# Editing a minibinder against a mycobacterial Rieske protein

The target was the Rieske (2Fe-2S) protein from Mycobacteriaceae.

Target sequence: MQIVSTPHRPDEGAMSTAASTVGDEWAIPLGAADVLARHKRCVIEADGFEFLVIFHRKRFTVVENRCPHIGAKLADARISRRGLTCSLHAHRYSLVDGTFLSAPSYVADRNRRLTLFSTRVVEGCLYAVLDRAPLGAREQQ

Starting binder sequence: MSLEELVELVRKNNKKLAKKNRRSFLRKIKKILRKKKKKEGKLRVRVRGIKVEMDDIESMVEYVLFFLQ

This is the structural model for those sequences.
Amino acid sequence: MQIVSTPHRPDEGAMSTAASTVGDEWAIPLGAADVLARHKRCVIEADGFEFLVIFHRKRFTVVENRCPHIGAKLADARISRRGLTCSLHAHRYSLVDGTFLSAPSYVADRNRRLTLFSTRVVEGCLYAVLDRAPLGAREQQ
Amino acid sequence: MSLEELVELVRKNNKKLAKKNRRSFLRKIKKILRKKKKKEGKLRVRVRGIKVEMDDIESMVEYVLFFLQ
Repeated sequence: MQIVSTPHRPDEGAMSTAASTVGDEWAIPLGAADVLARHKRCVIEADGFEFLVIFHRKRFTVVENRCPHIGAKLADARISRRGLTCSLHAHRYSLVDGTFLSAPSYVADRNRRLTLFSTRVVEGCLYAVLDRAPLGAREQQ
Repeated sequence: MSLEELVELVRKNNKKLAKKNRRSFLRKIKKILRKKKKKEGKLRVRVRGIKVEMDDIESMVEYVLFFLQ
């Protein structure tokens, strides 16, 4: 897998975000954790990703804002004790590990799952943790 | 002046001066955000390369201010 990003900053005046390290992990800053927790749900686009950021039952869950079924946006999805239900076809996925839970009708491919990102809060900032360094990422904060 | 430009200007200039004028700065941010919400029905803002959508002005103000400190 290769993450495509802007590897250089030729335009220093541009408002952009780049992944950086948090400890030994590559991460994308999402902003003030206390604000995000109080707001409960928002969509954040950063560093080529579109995240749905959820604070539910005292924990953050950060997922790609794309339903695994056919890519519907998840901003209006229903949050329940069992997970996240896409508003388009009511496919339900776990907020814990992204696994498929249920659908109202037959589903041939139950192996599709939400893309979840681990999270860290450092110095009041929430981060989405990446599996590995994005291509061309540079520290900038 | 856009919100992104105002935030970046304060960030580039003397942080001490920005803190001395905090009340005036907050009023400018809120005015910009109210105008955006009226025109678009939603609060969508870009700050430091991050695009964020929120439901209310006070949350967005706090979110934006985080990037100044």

All structures were generated by a model, and effects on binding were predicted by scoring them, not measured.

## The contacts around target Arg38 and His39

The first step combined E4S and E62A, and it ranked level with the starting design, which remained the baseline. Binder position 4 had no lasting contact with the target as either residue. Glu62, on the binder's third helix, had formed a salt bridge with target Arg38, whereas alanine rested against target Val35. Either the bridge was worth little or the new nonpolar contact made up for it.

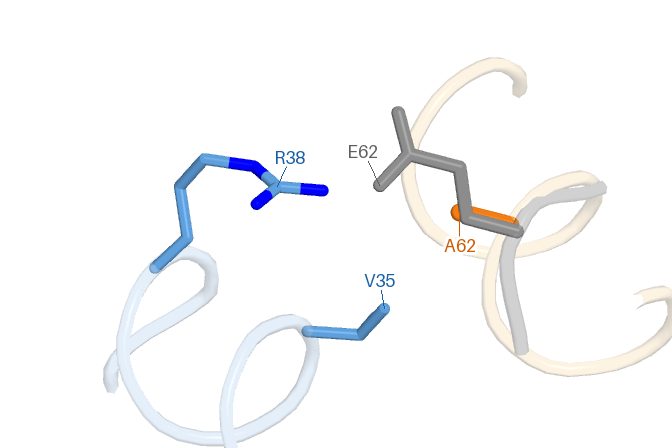
E62A is shown with target Val35 and Arg38, with the old side chain in gray, the new one in orange and target residues in blue. In every panel, a dashed line is a polar contact in that particular model; the discussion ignores those that don't recur across predictions.

Next came D55N and S59D, which together were predicted to improve binding. In a binder loop, Asn55 kept the backbone hydrogen bond that aspartate had made to target His39 and added a further hydrogen bond to it. On the binder's third helix, Ser59 had only grazed target Val35 and His39, but Asp59 lay against His39 and formed a salt bridge with target Arg38. A neutral amide and a carboxylate plausibly suited this histidine and arginine patch, although their contributions were not separated. Both edits entered the baseline.

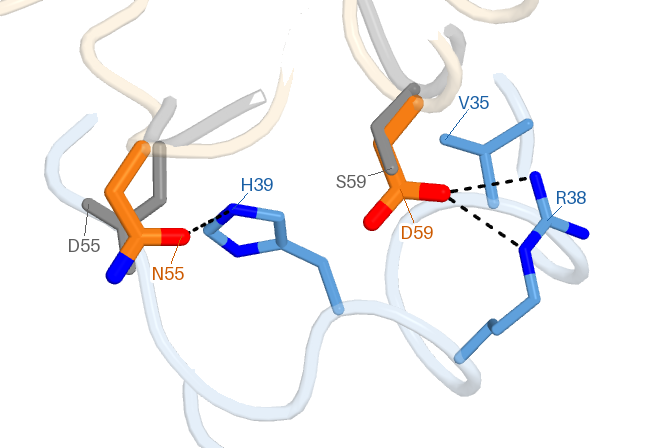
S59D and D55N are shown with target Val35, Arg38 and His39.

## The paired strands and their neighbors

With V52Y, N55T and D59N, the design ranked far lower and was set aside. In the baseline, Val52 on the binder's second strand sat against target Ile44, while Asn55 and Asp59 engaged target His39 and Arg38. The variant could not be placed reliably on the target, so its contacts were unknown. Tyrosine may have crowded the strands, threonine may have lacked the amide's reach, and asparagine had no charge to offer a salt bridge.

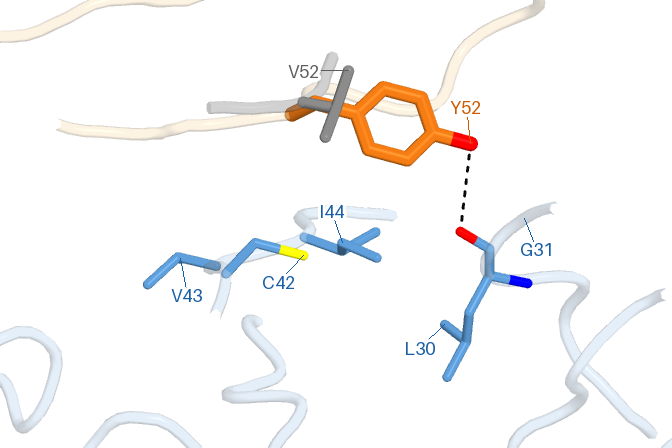
V52Y is shown among target Leu30, Gly31, Cys42, Val43 and Ile44.

G49E, E53D and N55Q were predicted to impair binding severely, and none was kept. Binder Gly49 had brushed target Glu45 and Ala46, binder Glu53 had paired backbone to backbone with target Val43, and binder Asn55 had bonded to target His39. No dependable complex emerged. Possible causes included a new negative charge near target Glu45, aspartate's poor fit to strand geometry, and glutamine's extra length.

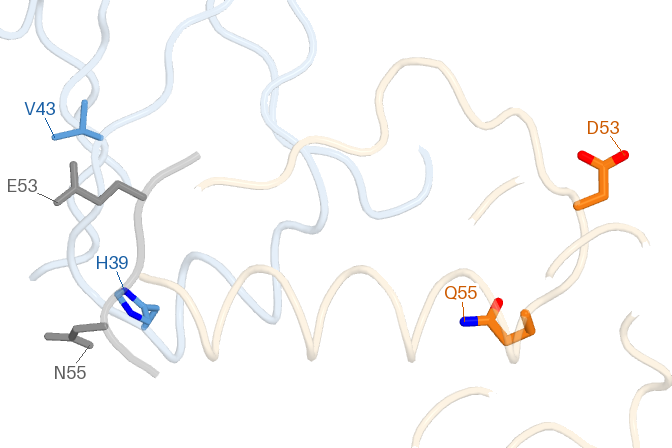
N55Q and E53D are overlaid on the baseline pose beside target His39 and Val43.

A step with G49L, V52T and F67L proved far inferior by the score, leaving the baseline intact. Its placement was too uncertain to show new contacts. Leucine may have restricted a binder loop that needed glycine's flexibility, while threonine introduced a hydroxyl where valine had met the nonpolar target Ile44. Binder Phe67, which had rested on target Gly31, changed at the same time, so the loss could not be assigned to one edit.

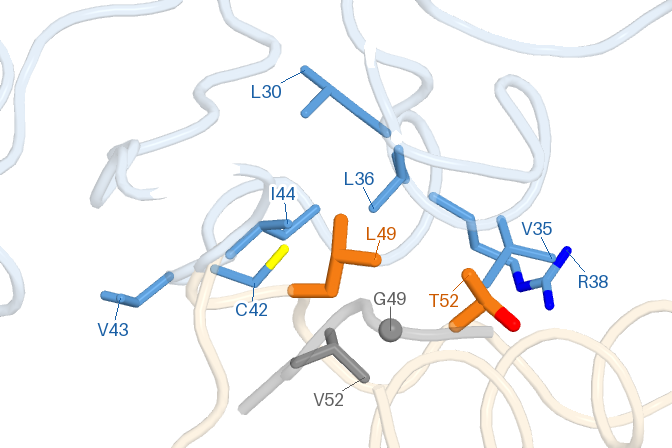
G49L and V52T are overlaid on the baseline pose with target Leu30, Val35, Leu36, Arg38, Cys42, Val43 and Ile44.

## The aromatic helix face and the adjoining strand

K51D, E62R and Y63W left predicted binding about the same and were not adopted. Binder Asp51 retained lysine's backbone hydrogen bond and packing with target Glu45. Binder Arg62 touched target Val35 but replaced the salt bridge with a positive charge close to target Arg38. Binder Trp63 still donated a hydrogen bond to the backbone of target Leu30, yet lost tyrosine's packing against Leu30, Gly31 and Leu36. The binder also shifted, bringing its Arg44 into a salt bridge with target Glu45 and its Val52 against target Cys42. These gains may have offset the losses.

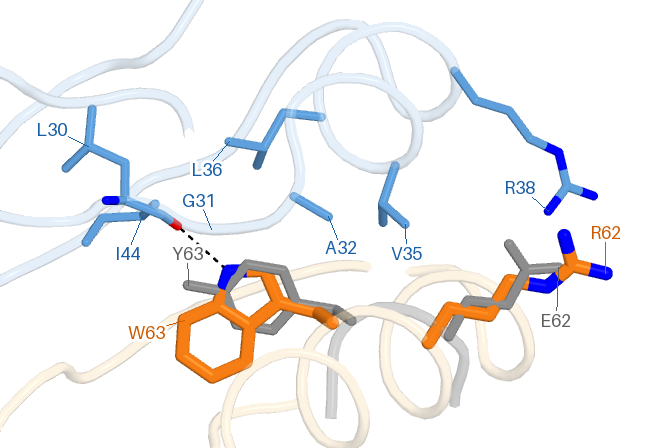
Y63W and E62R are shown with target Leu30, Gly31, Ala32, Val35, Leu36, Arg38 and Ile44.

The combination of V52L, E53D and F66I was predicted to diminish binding greatly and was dropped. Binder Phe66 had covered target Gly31, Ala32, Gly124 and Cys125. Such small residues leave backbone exposed, which a flat ring may cover better than branched isoleucine. The other edits altered the strand facing target Ile44 and Val43, however, and without a trustworthy model of the complex, the cause stayed open.

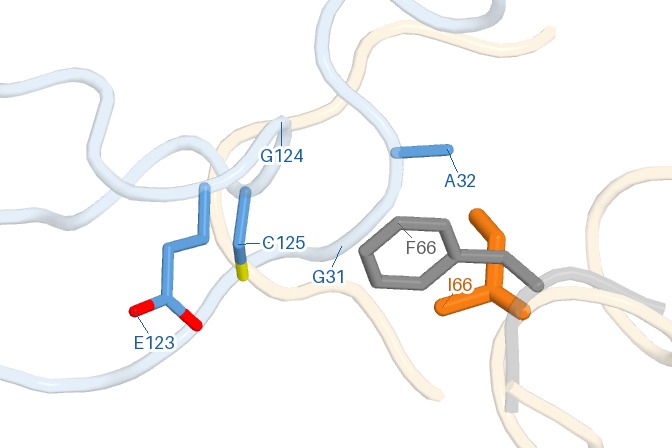
F66I is overlaid on the baseline pose near target Gly31, Ala32, Glu123, Gly124 and Cys125.

Pairing M54L with F66V gave a design that ranked much lower, so the baseline stood. Again the binding arrangement was unresolved. Valine was probably too small to span the target patch beneath binder Phe66, and leucine may not have reproduced the fit of the flexible binder Met54 against target His39. Both replacements of Phe66 were consistent with a need for the ring, though neither was tested alone.

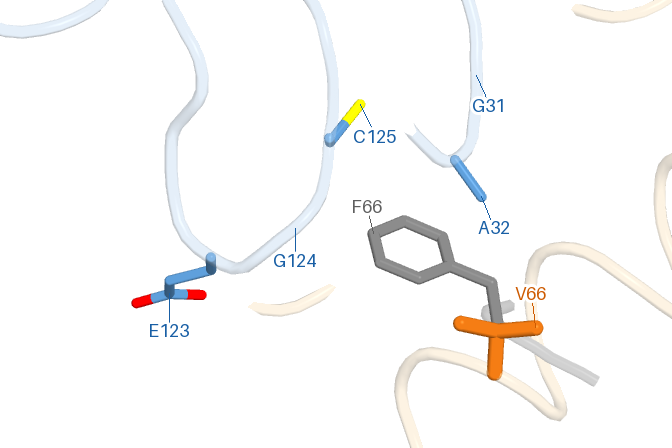
F66V is shown with target Gly31, Ala32, Glu123, Gly124 and Cys125.

After K51I and E62L, the score was essentially unchanged, as was the baseline. Binder Ile51 preserved the packing and backbone bond with target Glu45, a reminder that strand pairing can survive very different side chains. Binder Leu62 exchanged the bridge to target Arg38 for contact with target Val35. Elsewhere, binder Arg44 gained a salt bridge to target Glu45, and binder Asp59 a hydrogen bond to target His39.

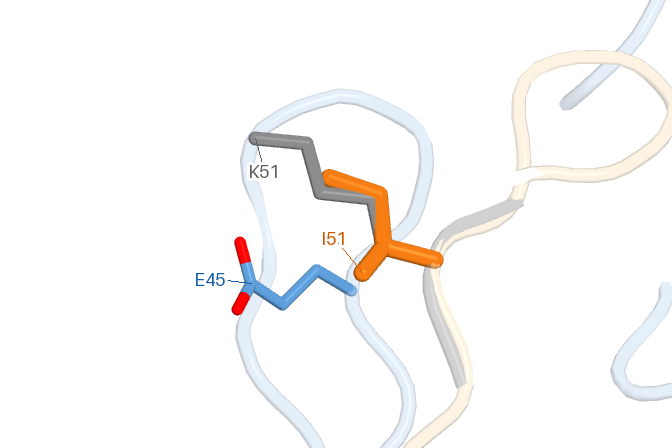
K51I is shown beside target Glu45.

I50V and M54A made the design markedly inferior by the score and were discarded. Binder Ile50 had leaned on target Pro29, and binder Met54 on target His39. Shortening both side chains may have removed too much nonpolar surface from the strand, but the variant had no reliable docked position in which to check this.

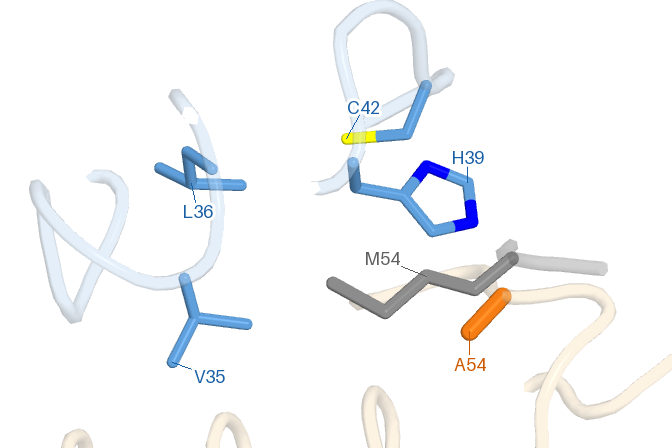
M54A is overlaid on the baseline pose with target Val35, Leu36, His39 and Cys42.

## The binder's helices and the rim of the interface

L26A, I29L and D56S were predicted to boost binding. Binder positions 26 and 29, on the second helix, made no persistent target contact before or after, and binder Ser56 skimmed target His39 just as aspartate had. The contacts did not explain the gain, though an effect on the binder's own fold was possible. All three edits joined the baseline.

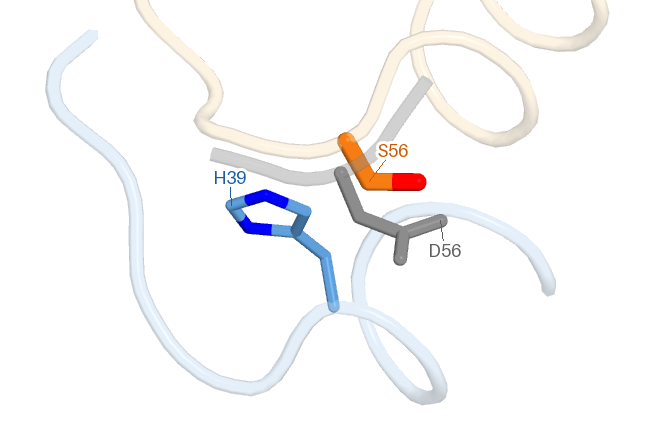
D56S is shown beside target His39.

The next step, D59Y with E62A, ranked far below this baseline and was not retained. It removed the binder's salt bridges to target Arg38 and put a bulky ring where Asp59 had fitted against target His39. No convincing pose resulted. Because E62A had been neutral in the starting design, suspicion fell on the tyrosine or on the edits acting together. Missing bridges alone seemed an incomplete explanation, since the first step's variant had also lacked them.

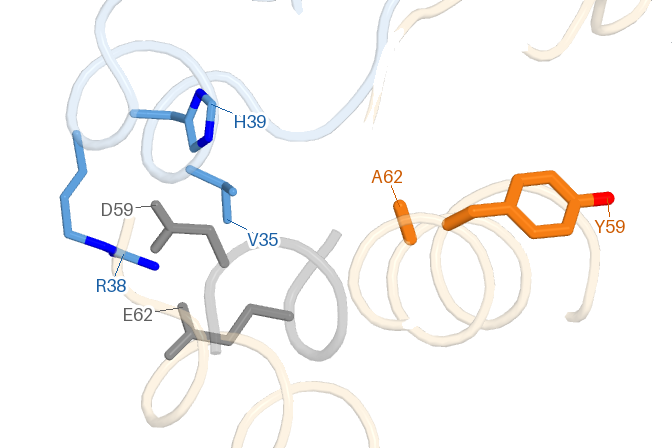
D59Y and E62A are overlaid on the baseline pose with target Val35, Arg38 and His39.

K37L, E58D and E62P produced no clear change in rank and were left out. Binder position 37 still had no steady target contact, binder Asp58 came into glancing contact with target Arg38, and binder Pro62 traded the salt bridge for packing against target Val35. The binder's Ile50 settled onto target Pro29, and its Tyr63 onto Val35. Target His39 gained a hydrogen bond with binder Asp59 and lost one with Asn55, so the changes may have balanced.

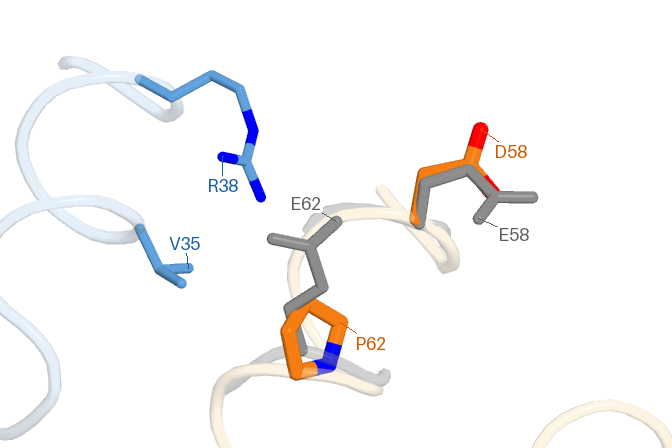
E62P and E58D are shown with target Val35 and Arg38.

A design carrying E4S, K36Q and E62P scored on a par with the baseline and did not replace it. Binder Ser4 found no stable partner, while binder Gln36, unlike the lysine before it, just reached target Ile3. Binder Pro62 again gave up target Arg38 for Val35. The pose moved, adding contacts from binder Ile50 to target Ala18 and Pro29, and from binder Tyr63 to target Val35. Extra contacts thus did not guarantee a higher rank.

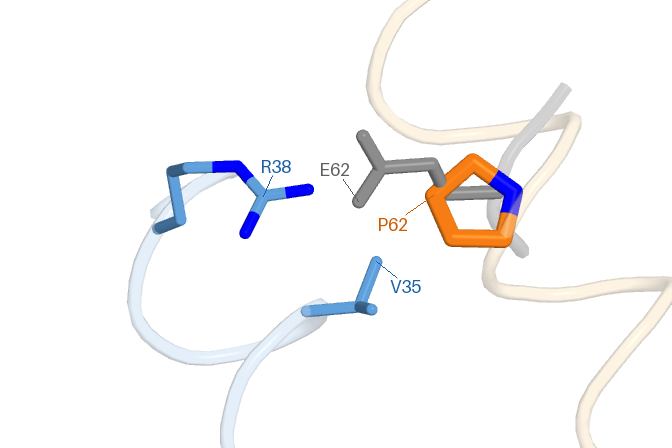
E62P is shown with target Val35 and Arg38.

## The surface around target Pro29 and Gly31

For E62P with F67L, predicted binding held roughly steady, and the baseline was kept. Binder Pro62 made the same exchange as before, and binder Leu67 only grazed target Gly31, where phenylalanine had packed. In a shifted pose, binder Lys51 formed a salt bridge with target Glu45, and binder Tyr63 met target Val35. Tolerance of F67L here suggested that G49L or V52T had driven the earlier loss, although the surrounding sequence differed.

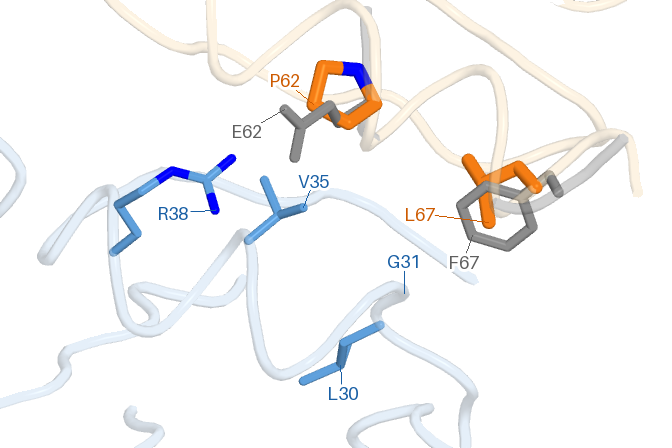
E62P and F67L are shown with target Leu30, Gly31, Val35 and Arg38.

I50G, K51A and M54G were predicted to impair binding sharply and were not carried forward. Binder Ile50 had lightly touched target Pro29, Ile44, Glu45 and Ala46, binder Lys51 had paired with Glu45, and binder Met54 had nestled against target His39 and Cys42. The variant could not be positioned with confidence. The glycines probably both removed packing and loosened the strand that presented its backbone to the target.

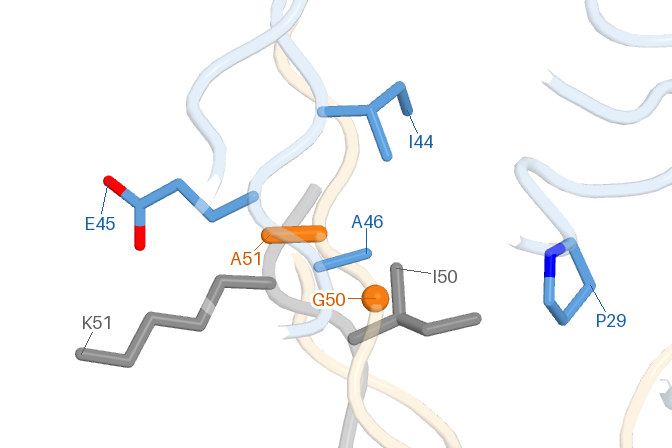
K51A and I50G are shown with target Pro29, Ile44, Glu45 and Ala46.

## The interface as a whole

The best design carried L26A, I29L, D55N, D56S and S59D. It ranked far higher than the start, and its interface was predicted with confidence.

Final binder sequence: MSLEELVELVRKNNKKLAKKNRRSFARKLKKILRKKKKKEGKLRVRVRGIKVEMNSIEDMVEYVLFFLQ

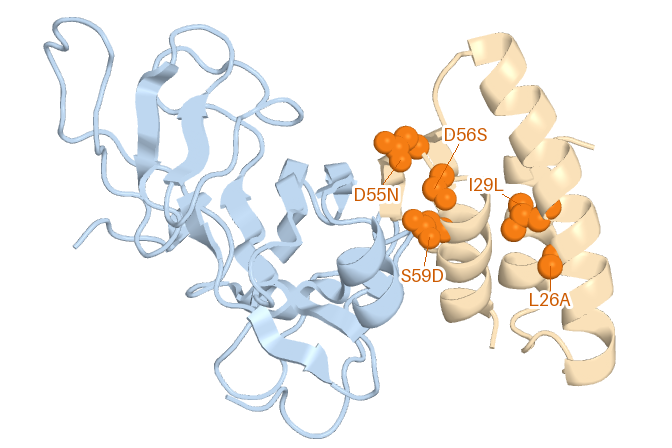
The whole final complex is shown with the target in pale blue, the binder in pale orange and side chains that differ from the start as orange spheres.

The predictions favored a binder strand whose positions 51 and 53 paired through the backbone with target Glu45 and Val43, with compact, nonpolar Val52 against target Ile44 and flexible Met54 against target His39 and Cys42. They also favored an amide at binder position 55 together with a carboxylate at 59, facing target His39 and Arg38. On the binder's third helix, Phe66 covered the small residues around target Gly31 and Gly124, while position 63 offered an aromatic hydrogen-bond donor to target Leu30. Binder positions 51 and 62 accepted varied side chains, and 67 tolerated leucine.

The changes to avoid, as far as combined edits could show, were replacing binder Gly49, trimming Ile50, altering Val52 or Met54, shortening Glu53 to aspartate, swapping Asn55 for threonine or glutamine, putting asparagine or tyrosine at 59, and removing the ring at 66.